Biochemist: Which surface of the target does this nanobody cover?

Structural biologist: A patch of β-strands and adjoining loops on a cupin domain from Aspergillus flavus, annotated as an (S)-ureidoglycine aminohydrolase cupin domain-containing protein. All structures and binding effects here are computed predictions, not measurements.

Biochemist: The target sequence is MSVGFSHHANADKDNAEKPISCDFFRLEKGSPLVHTYMCDEMKIITKGEFQISDETGQTVSAKPGDVFYFPRGTKATYTTESYGVGFYVWLFHSRRSDEC

The starting nanobody is QVQLQESGGGLVQAGGSLRLSCAASGGTFSTGAMAWFRQAPGKAREFAAGINWYLGFTDYEDSVKGRFTISRDNAKNTMYLQMNSLKPEDTAVYYCAATPGIYLVNLDDESKYNYWGKGTQVTVSS

I number each chain sequentially, without an antibody numbering scheme. How does the binder sit at first?

Structural biologist: Its CDR3 loop runs along a target strand, with binder Y103 and V105 forming backbone hydrogen bonds to target Y69 and V67. Binder D109 and K112 form salt bridges with target K63 and D66, respectively.

Biochemist: Each round mutates the best design so far. What is the expected effect of P100V, in the binder's CDR3?

Structural biologist: Essentially none, so proline stays. Both residues rest against target Q58. Valine adds a backbone hydrogen bond to it, and binder I102 reaches target V60, but these extra contacts bring no clear benefit.

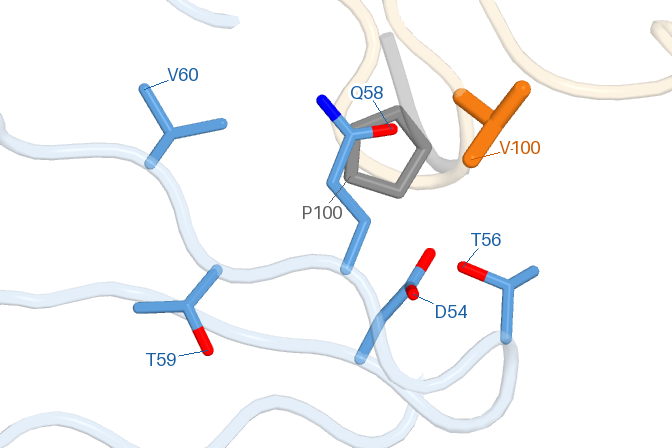
P100V near target Q58 and V60, with the old side chain gray, the new one orange and target residues blue. In every panel, a dashed line is a polar contact in that particular model; the text follows the consensus of the predictions, so the two can differ.

Biochemist: Is D109Y, further along CDR3, a gain-of-affinity mutation?

Structural biologist: No, predicted affinity falls, and aspartate stays. D109 pairs with target K63, although it also lies near the like-charged target D66. Tyrosine cannot make that salt bridge, which may explain the loss, but the variant has no reliable pose to inspect.

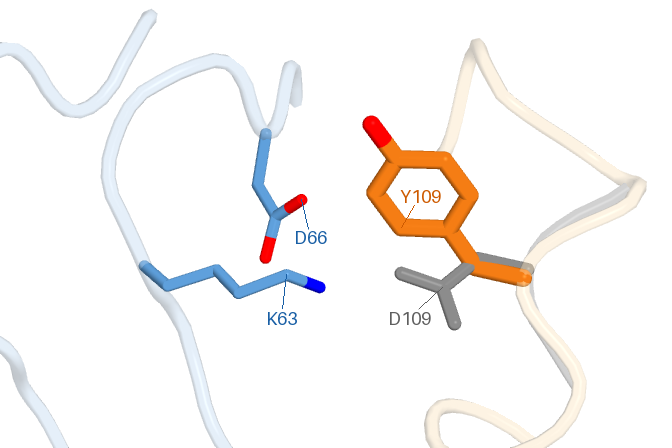
D109Y laid onto the earlier design's pose, beside target K63 and D66.

Biochemist: How do Y103D and V105N together alter recognition of the target?

Structural biologist: Predicted recognition worsens, and neither is kept. Besides their backbone bonds, Y103 lies against target Y69 and P71, and V105 against target V67 and F68. Small polar groups probably suit that greasy surface poorly, though the variant's placement is uncertain and I can't separate the mutations.

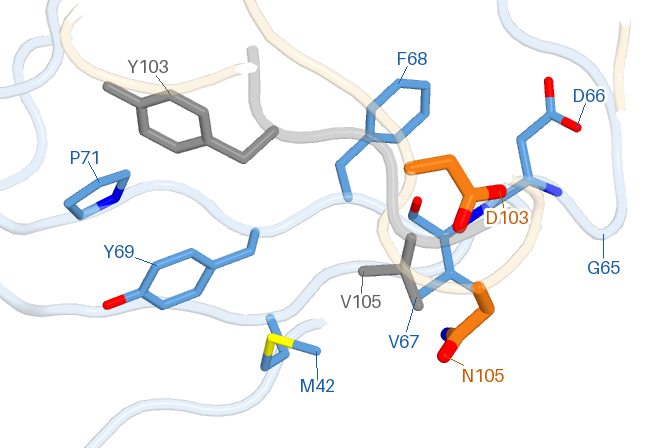
Y103D and V105N laid onto the earlier design's pose, near target V67, F68, Y69 and P71.

Biochemist: Tell me whether Y103V affects binding.

Structural biologist: It seems to: modelled binding improves, making this the best design so far. Valine keeps the backbone bond and packing with target Y69 while giving up target P71. β-branched residues favor extended backbones, so it may support the strand pairing better.

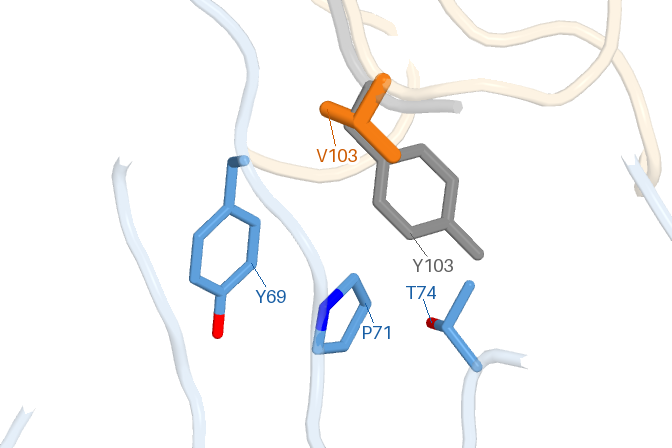
Y103V beside target Y69 and P71.

Biochemist: With L104F next door, does the binder hold on as well as before?

Structural biologist: It is predicted to hold on far better, so F104 joins V103. Both leucine and phenylalanine touch target F68, but a ring plausibly offers that aromatic partner a broader face. Nearby, binder P100 and I102 gain contacts with target Q58, while I102 leaves target F70 and binder V105 leaves F68.

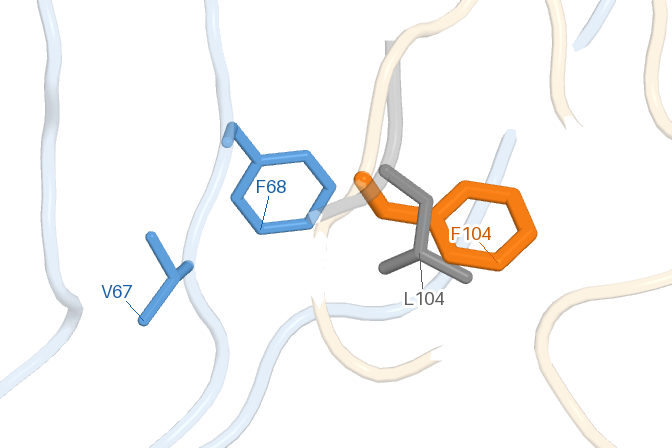
L104F beside target V67 and F68.

Biochemist: Assess whether I102L, also in CDR3, damages binding.

Structural biologist: It does in the prediction, so isoleucine stays. I102 now nestles among target D54, Q58, V60 and F68. Leucine gains target I52 and S53 and a backbone bond to D54, but loses Q58 and F68. The two are isomers, so shape probably matters here.

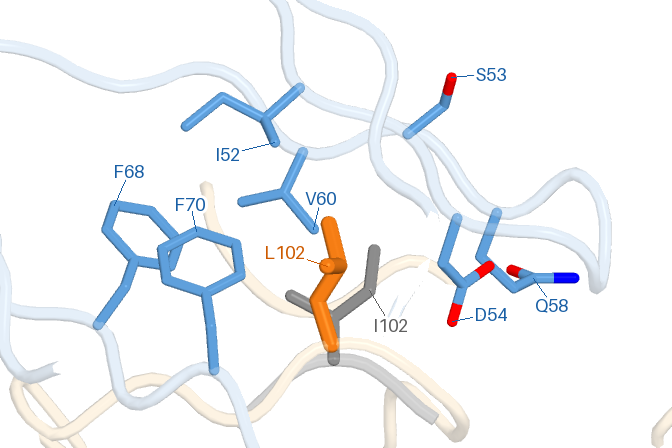
I102L among target I52, S53, D54, Q58, V60 and F68.

Biochemist: What is the expected effect of I102M?

Structural biologist: It is expected to diminish binding and is dropped. The flexible methionine keeps target D54 and V60 and reaches target I52. Like leucine, it lets go of target Q58 and F68, suggesting that hydrophobicity alone is not enough.

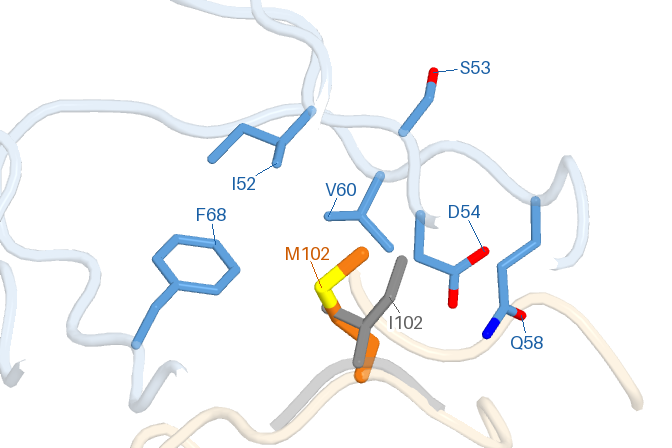
I102M among target I52, D54, Q58, V60 and F68.

Biochemist: Does T99V with P100L, early in CDR3, bring a gain in affinity?

Structural biologist: No, predicted affinity drops sharply, and both are discarded. T99 and P100 lean on target Q58, with P100 also bonding to it through the backbone. Their replacements only graze the target, and binder I102 loses Q58 too. The loop may sit less snugly, through either mutation or both.

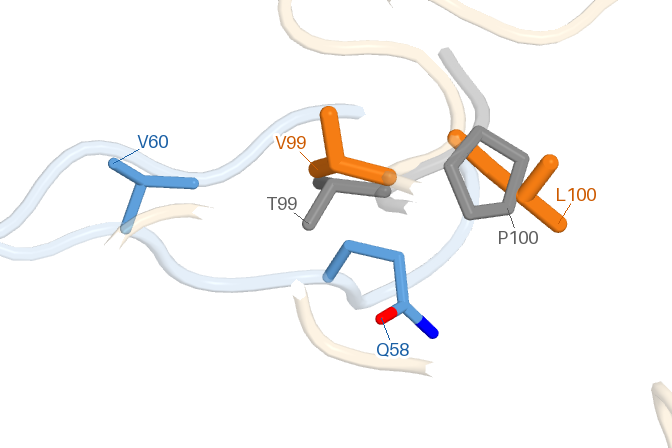
T99V and P100L near target Q58 and V60.

Biochemist: How does P100T with F104W alter recognition?

Structural biologist: Modelled recognition becomes much worse, so neither survives. Tryptophan still meets target F68, but threonine scarcely reaches target Q58. Binder K112 loses its packing on target D66, and binder N114 its bond to the backbone of target T59. A bulkier ring or the loss of proline's rigidity could be shifting the loop.

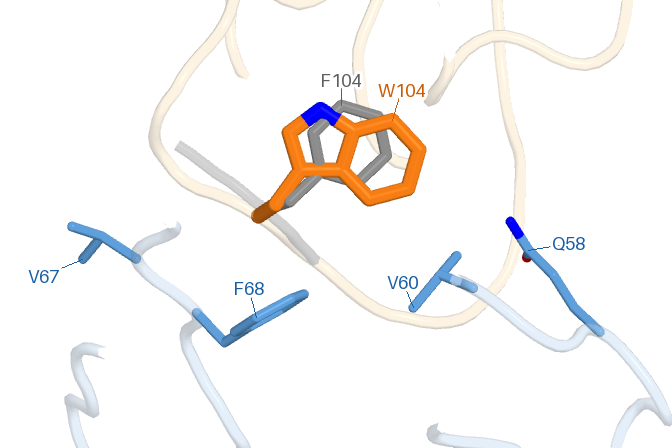
F104W with target Q58, V60, V67 and F68.

Biochemist: Tell me whether W53F in CDR2, together with V105L in CDR3, affects binding.

Structural biologist: It seems to: predicted binding improves, and both enter the best design so far. Binder position 53 has no lasting target contact either way. L105 keeps valine's backbone bond and packing with target V67, and extends to target M42 and F68. Binder Y115 also engages target Q58, while P100 loses its bond there. Fuller hydrophobic packing is a plausible cause, but neither mutation is tested alone.

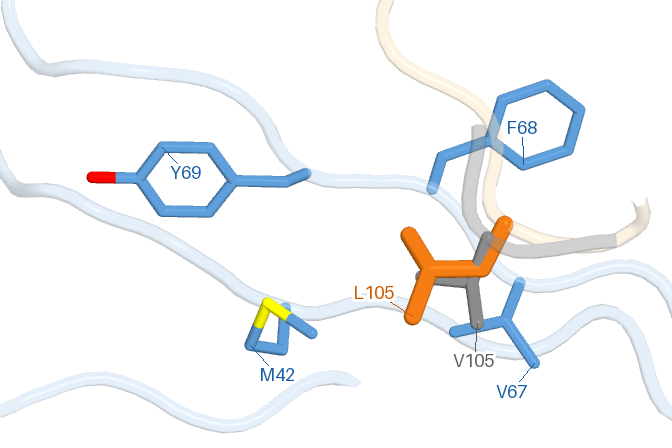
V105L beside target M42, V67 and F68.

Biochemist: With T28D and T31R in CDR1, does it hold on as well as before?

Structural biologist: Just about as well, by prediction, so the threonines stay. Neither threonine makes a persistent target contact, and nor does D28. R31 reaches target P71, but that peripheral touch appears to add little.

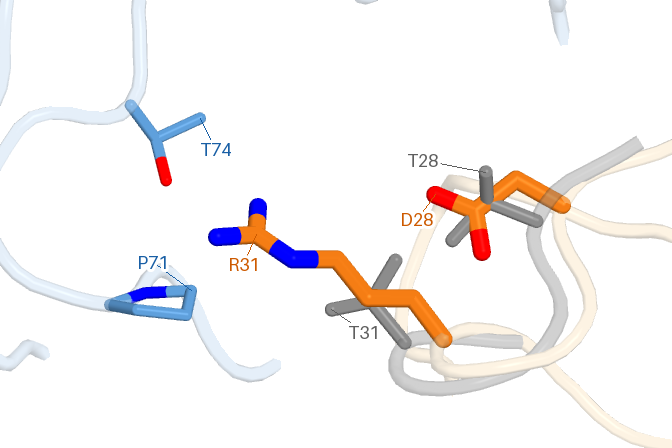
T28D and T31R, with target P71 and T74.

Biochemist: Assess whether F104S with L105V damages binding.

Structural biologist: It does; predicted binding suffers badly, and the pair is rejected. F104 and L105 together cover target F68, with L105 also on target M42 and V67. Shrinking both presumably strips away much of that nonpolar cover, although no dependable pose emerges to confirm it.

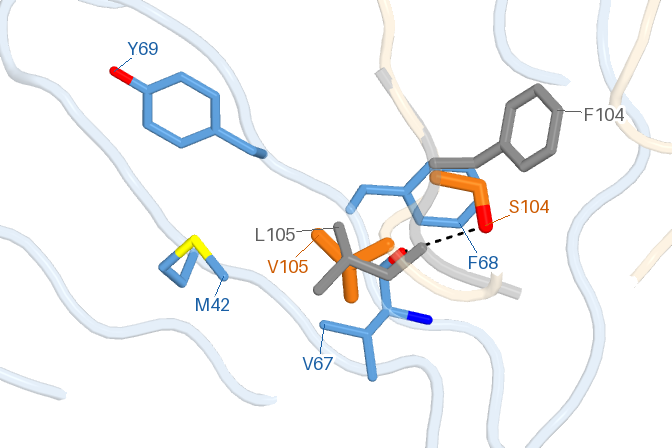
F104S and L105V with target M42, V67, F68 and Y69.

Biochemist: What is the expected effect of F104L with N114S, near the end of CDR3?

Structural biologist: Greatly diminished binding is expected, so both are dropped. Leucine still touches target F68, but this reverses the favorable L104F. Meanwhile, N114 hydrogen-bonds to target Q58 and the backbone of target T59, whereas the shorter serine makes no lasting contact. Both mutations could contribute.

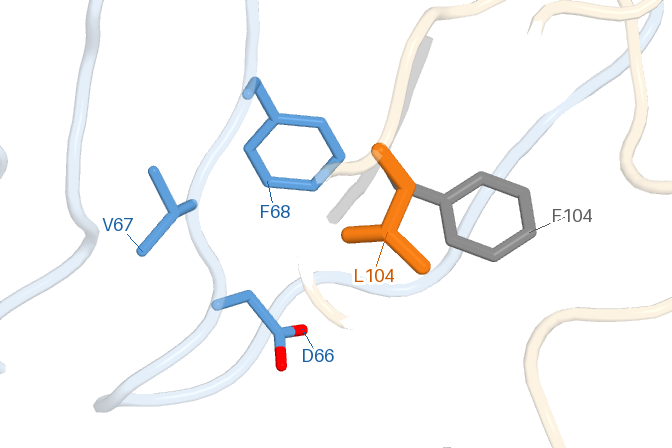
F104L beside target D66, V67 and F68.

Biochemist: Is V103F a gain-of-affinity mutation?

Structural biologist: No, it reduces predicted affinity, and valine stays. Phenylalanine keeps the backbone bond and packing with target Y69 and reaches target P71, as the original tyrosine does. Binder I102 loses target S53 and T59. Both aromatics trail valine, so touching P71 seems not to pay for the bulk.

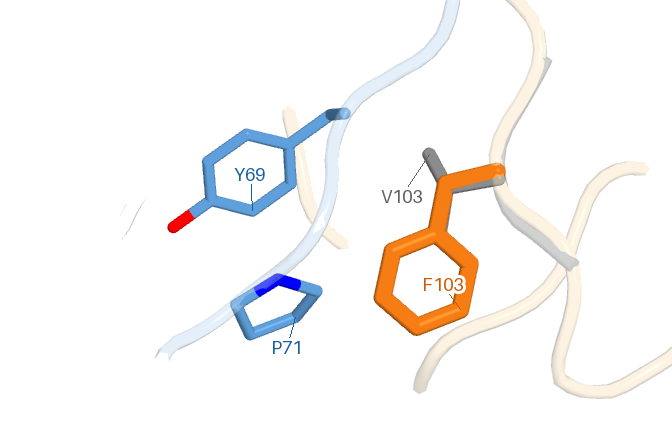
V103F beside target Y69 and P71.

Biochemist: How does V103P with N114K alter recognition?

Structural biologist: Predicted recognition worsens greatly, and neither is kept. Proline retains a backbone bond and packing with target Y69 and adds target F70, though its lack of an amide hydrogen generally suits strands poorly. Lysine merely brushes target Q58, losing asparagine's bonds to Q58 and T59. Either mutation could be responsible.

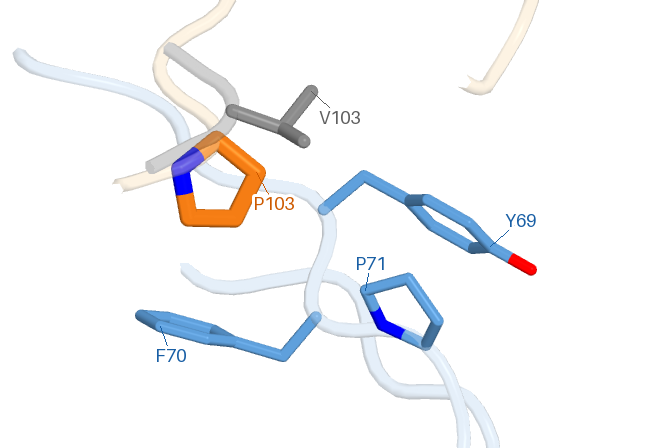
V103P beside target Y69, F70 and P71.

Biochemist: Tell me whether N114K affects binding when paired with F104L.

Structural biologist: It seems to: the pair weakens modelled binding considerably and is set aside. Here lysine does hydrogen-bond to target Q58, but still misses the backbone of target T59. Leucine remains on target F68, while binder Y115 loses its packing on Q58. N114 never changes alone, so its own contribution stays uncertain.

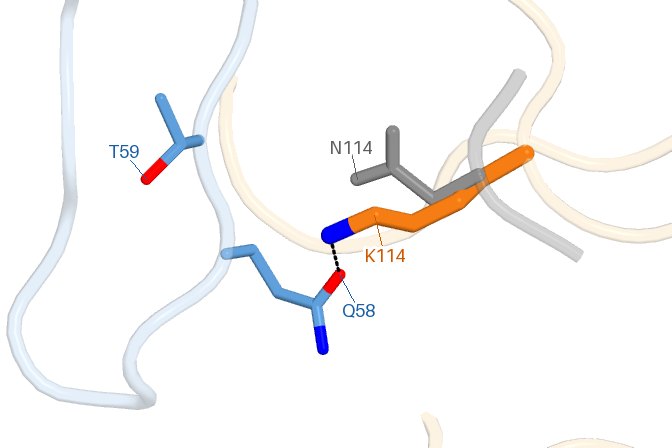
N114K beside target Q58 and T59.

Biochemist: Does the T99L variant hold on as well as before?

Structural biologist: About as well in the model, so threonine stays. In this design T99 only skims target Q58 and V60. Leucine settles against V60, while binder I102 loses target S53, perhaps an even trade.

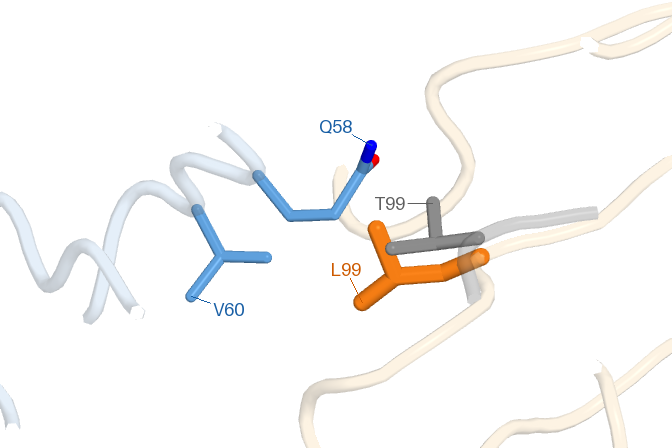
T99L beside target Q58 and V60.

Biochemist: Assess whether I102F damages binding.

Structural biologist: It does; predicted binding suffers, and isoleucine stays. The ring keeps target S53, D54, Q58 and V60 and adds I52, but loses T59 and F68. Binder L105 also leaves F68, and binder Y115 leaves Q58, so the larger side chain may displace its neighbors.

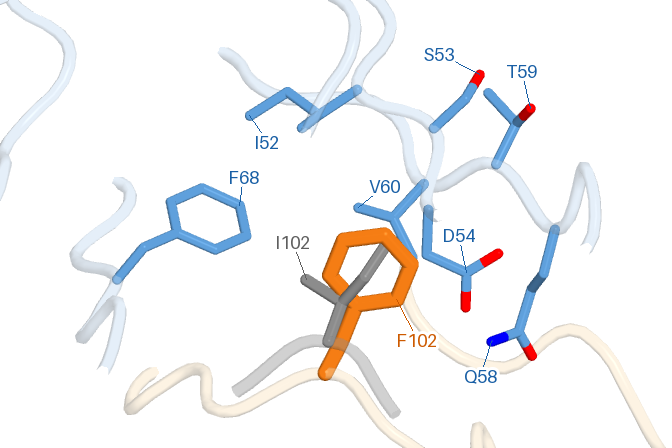
I102F among target I52, S53, D54, Q58, T59, V60 and F68.

Biochemist: Which design is best overall?

Structural biologist: The one carrying W53F, Y103V, L104F and V105L. It is predicted to bind far better than the start, with a confidently modelled interface.

Its sequence is QVQLQESGGGLVQAGGSLRLSCAASGGTFSTGAMAWFRQAPGKAREFAAGINFYLGFTDYEDSVKGRFTISRDNAKNTMYLQMNSLKPEDTAVYYCAATPGIVFLNLDDESKYNYWGKGTQVTVSS

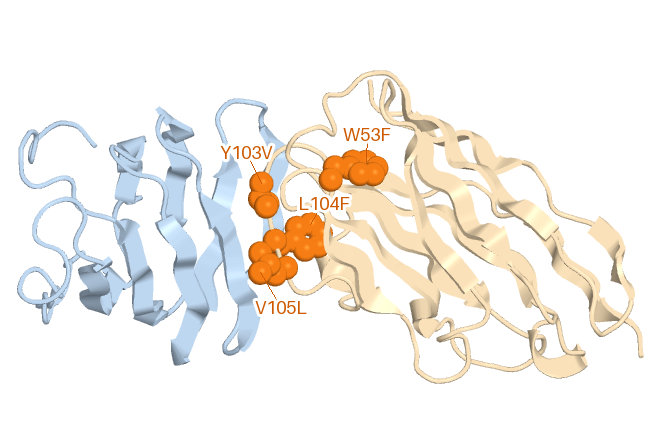
The final complex, with the target pale blue, the binder pale orange and side chains that differ from the start as orange spheres.

Biochemist: So what does this target want from a binder?

Structural biologist: The predictions favor a CDR3 that pairs with the target's V67 to Y69 strand and covers the nonpolar surface around F68. At binder position 102 they favor isoleucine: leucine, methionine and phenylalanine all reach target I52 but lose F68, and all fare worse. Position 103 prefers compact valine to an aromatic ring, while 104 prefers phenylalanine to leucine, by a wide margin. Leucine at 105 reaches target M42, though its benefit is seen only alongside W53F.

Around that core, they favor keeping binder D109 opposite target K63, and N114 bonded to target Q58 and T59, the latter on evidence from paired mutations only. Binder N106, K112 and Y115 add polar contacts, and binder Y54 and L55 in CDR2 rest on target Y69, but none of these is varied.

Avoid small polar residues across binder positions 103 to 105, and be wary of tryptophan at 104 or leucine or threonine at 100, each of which appears in a strongly unfavorable pair. Extra contacts from positions 31 and 99 bring no clear predicted gain. This surface appears to reward a close fit along the strand more than added bulk.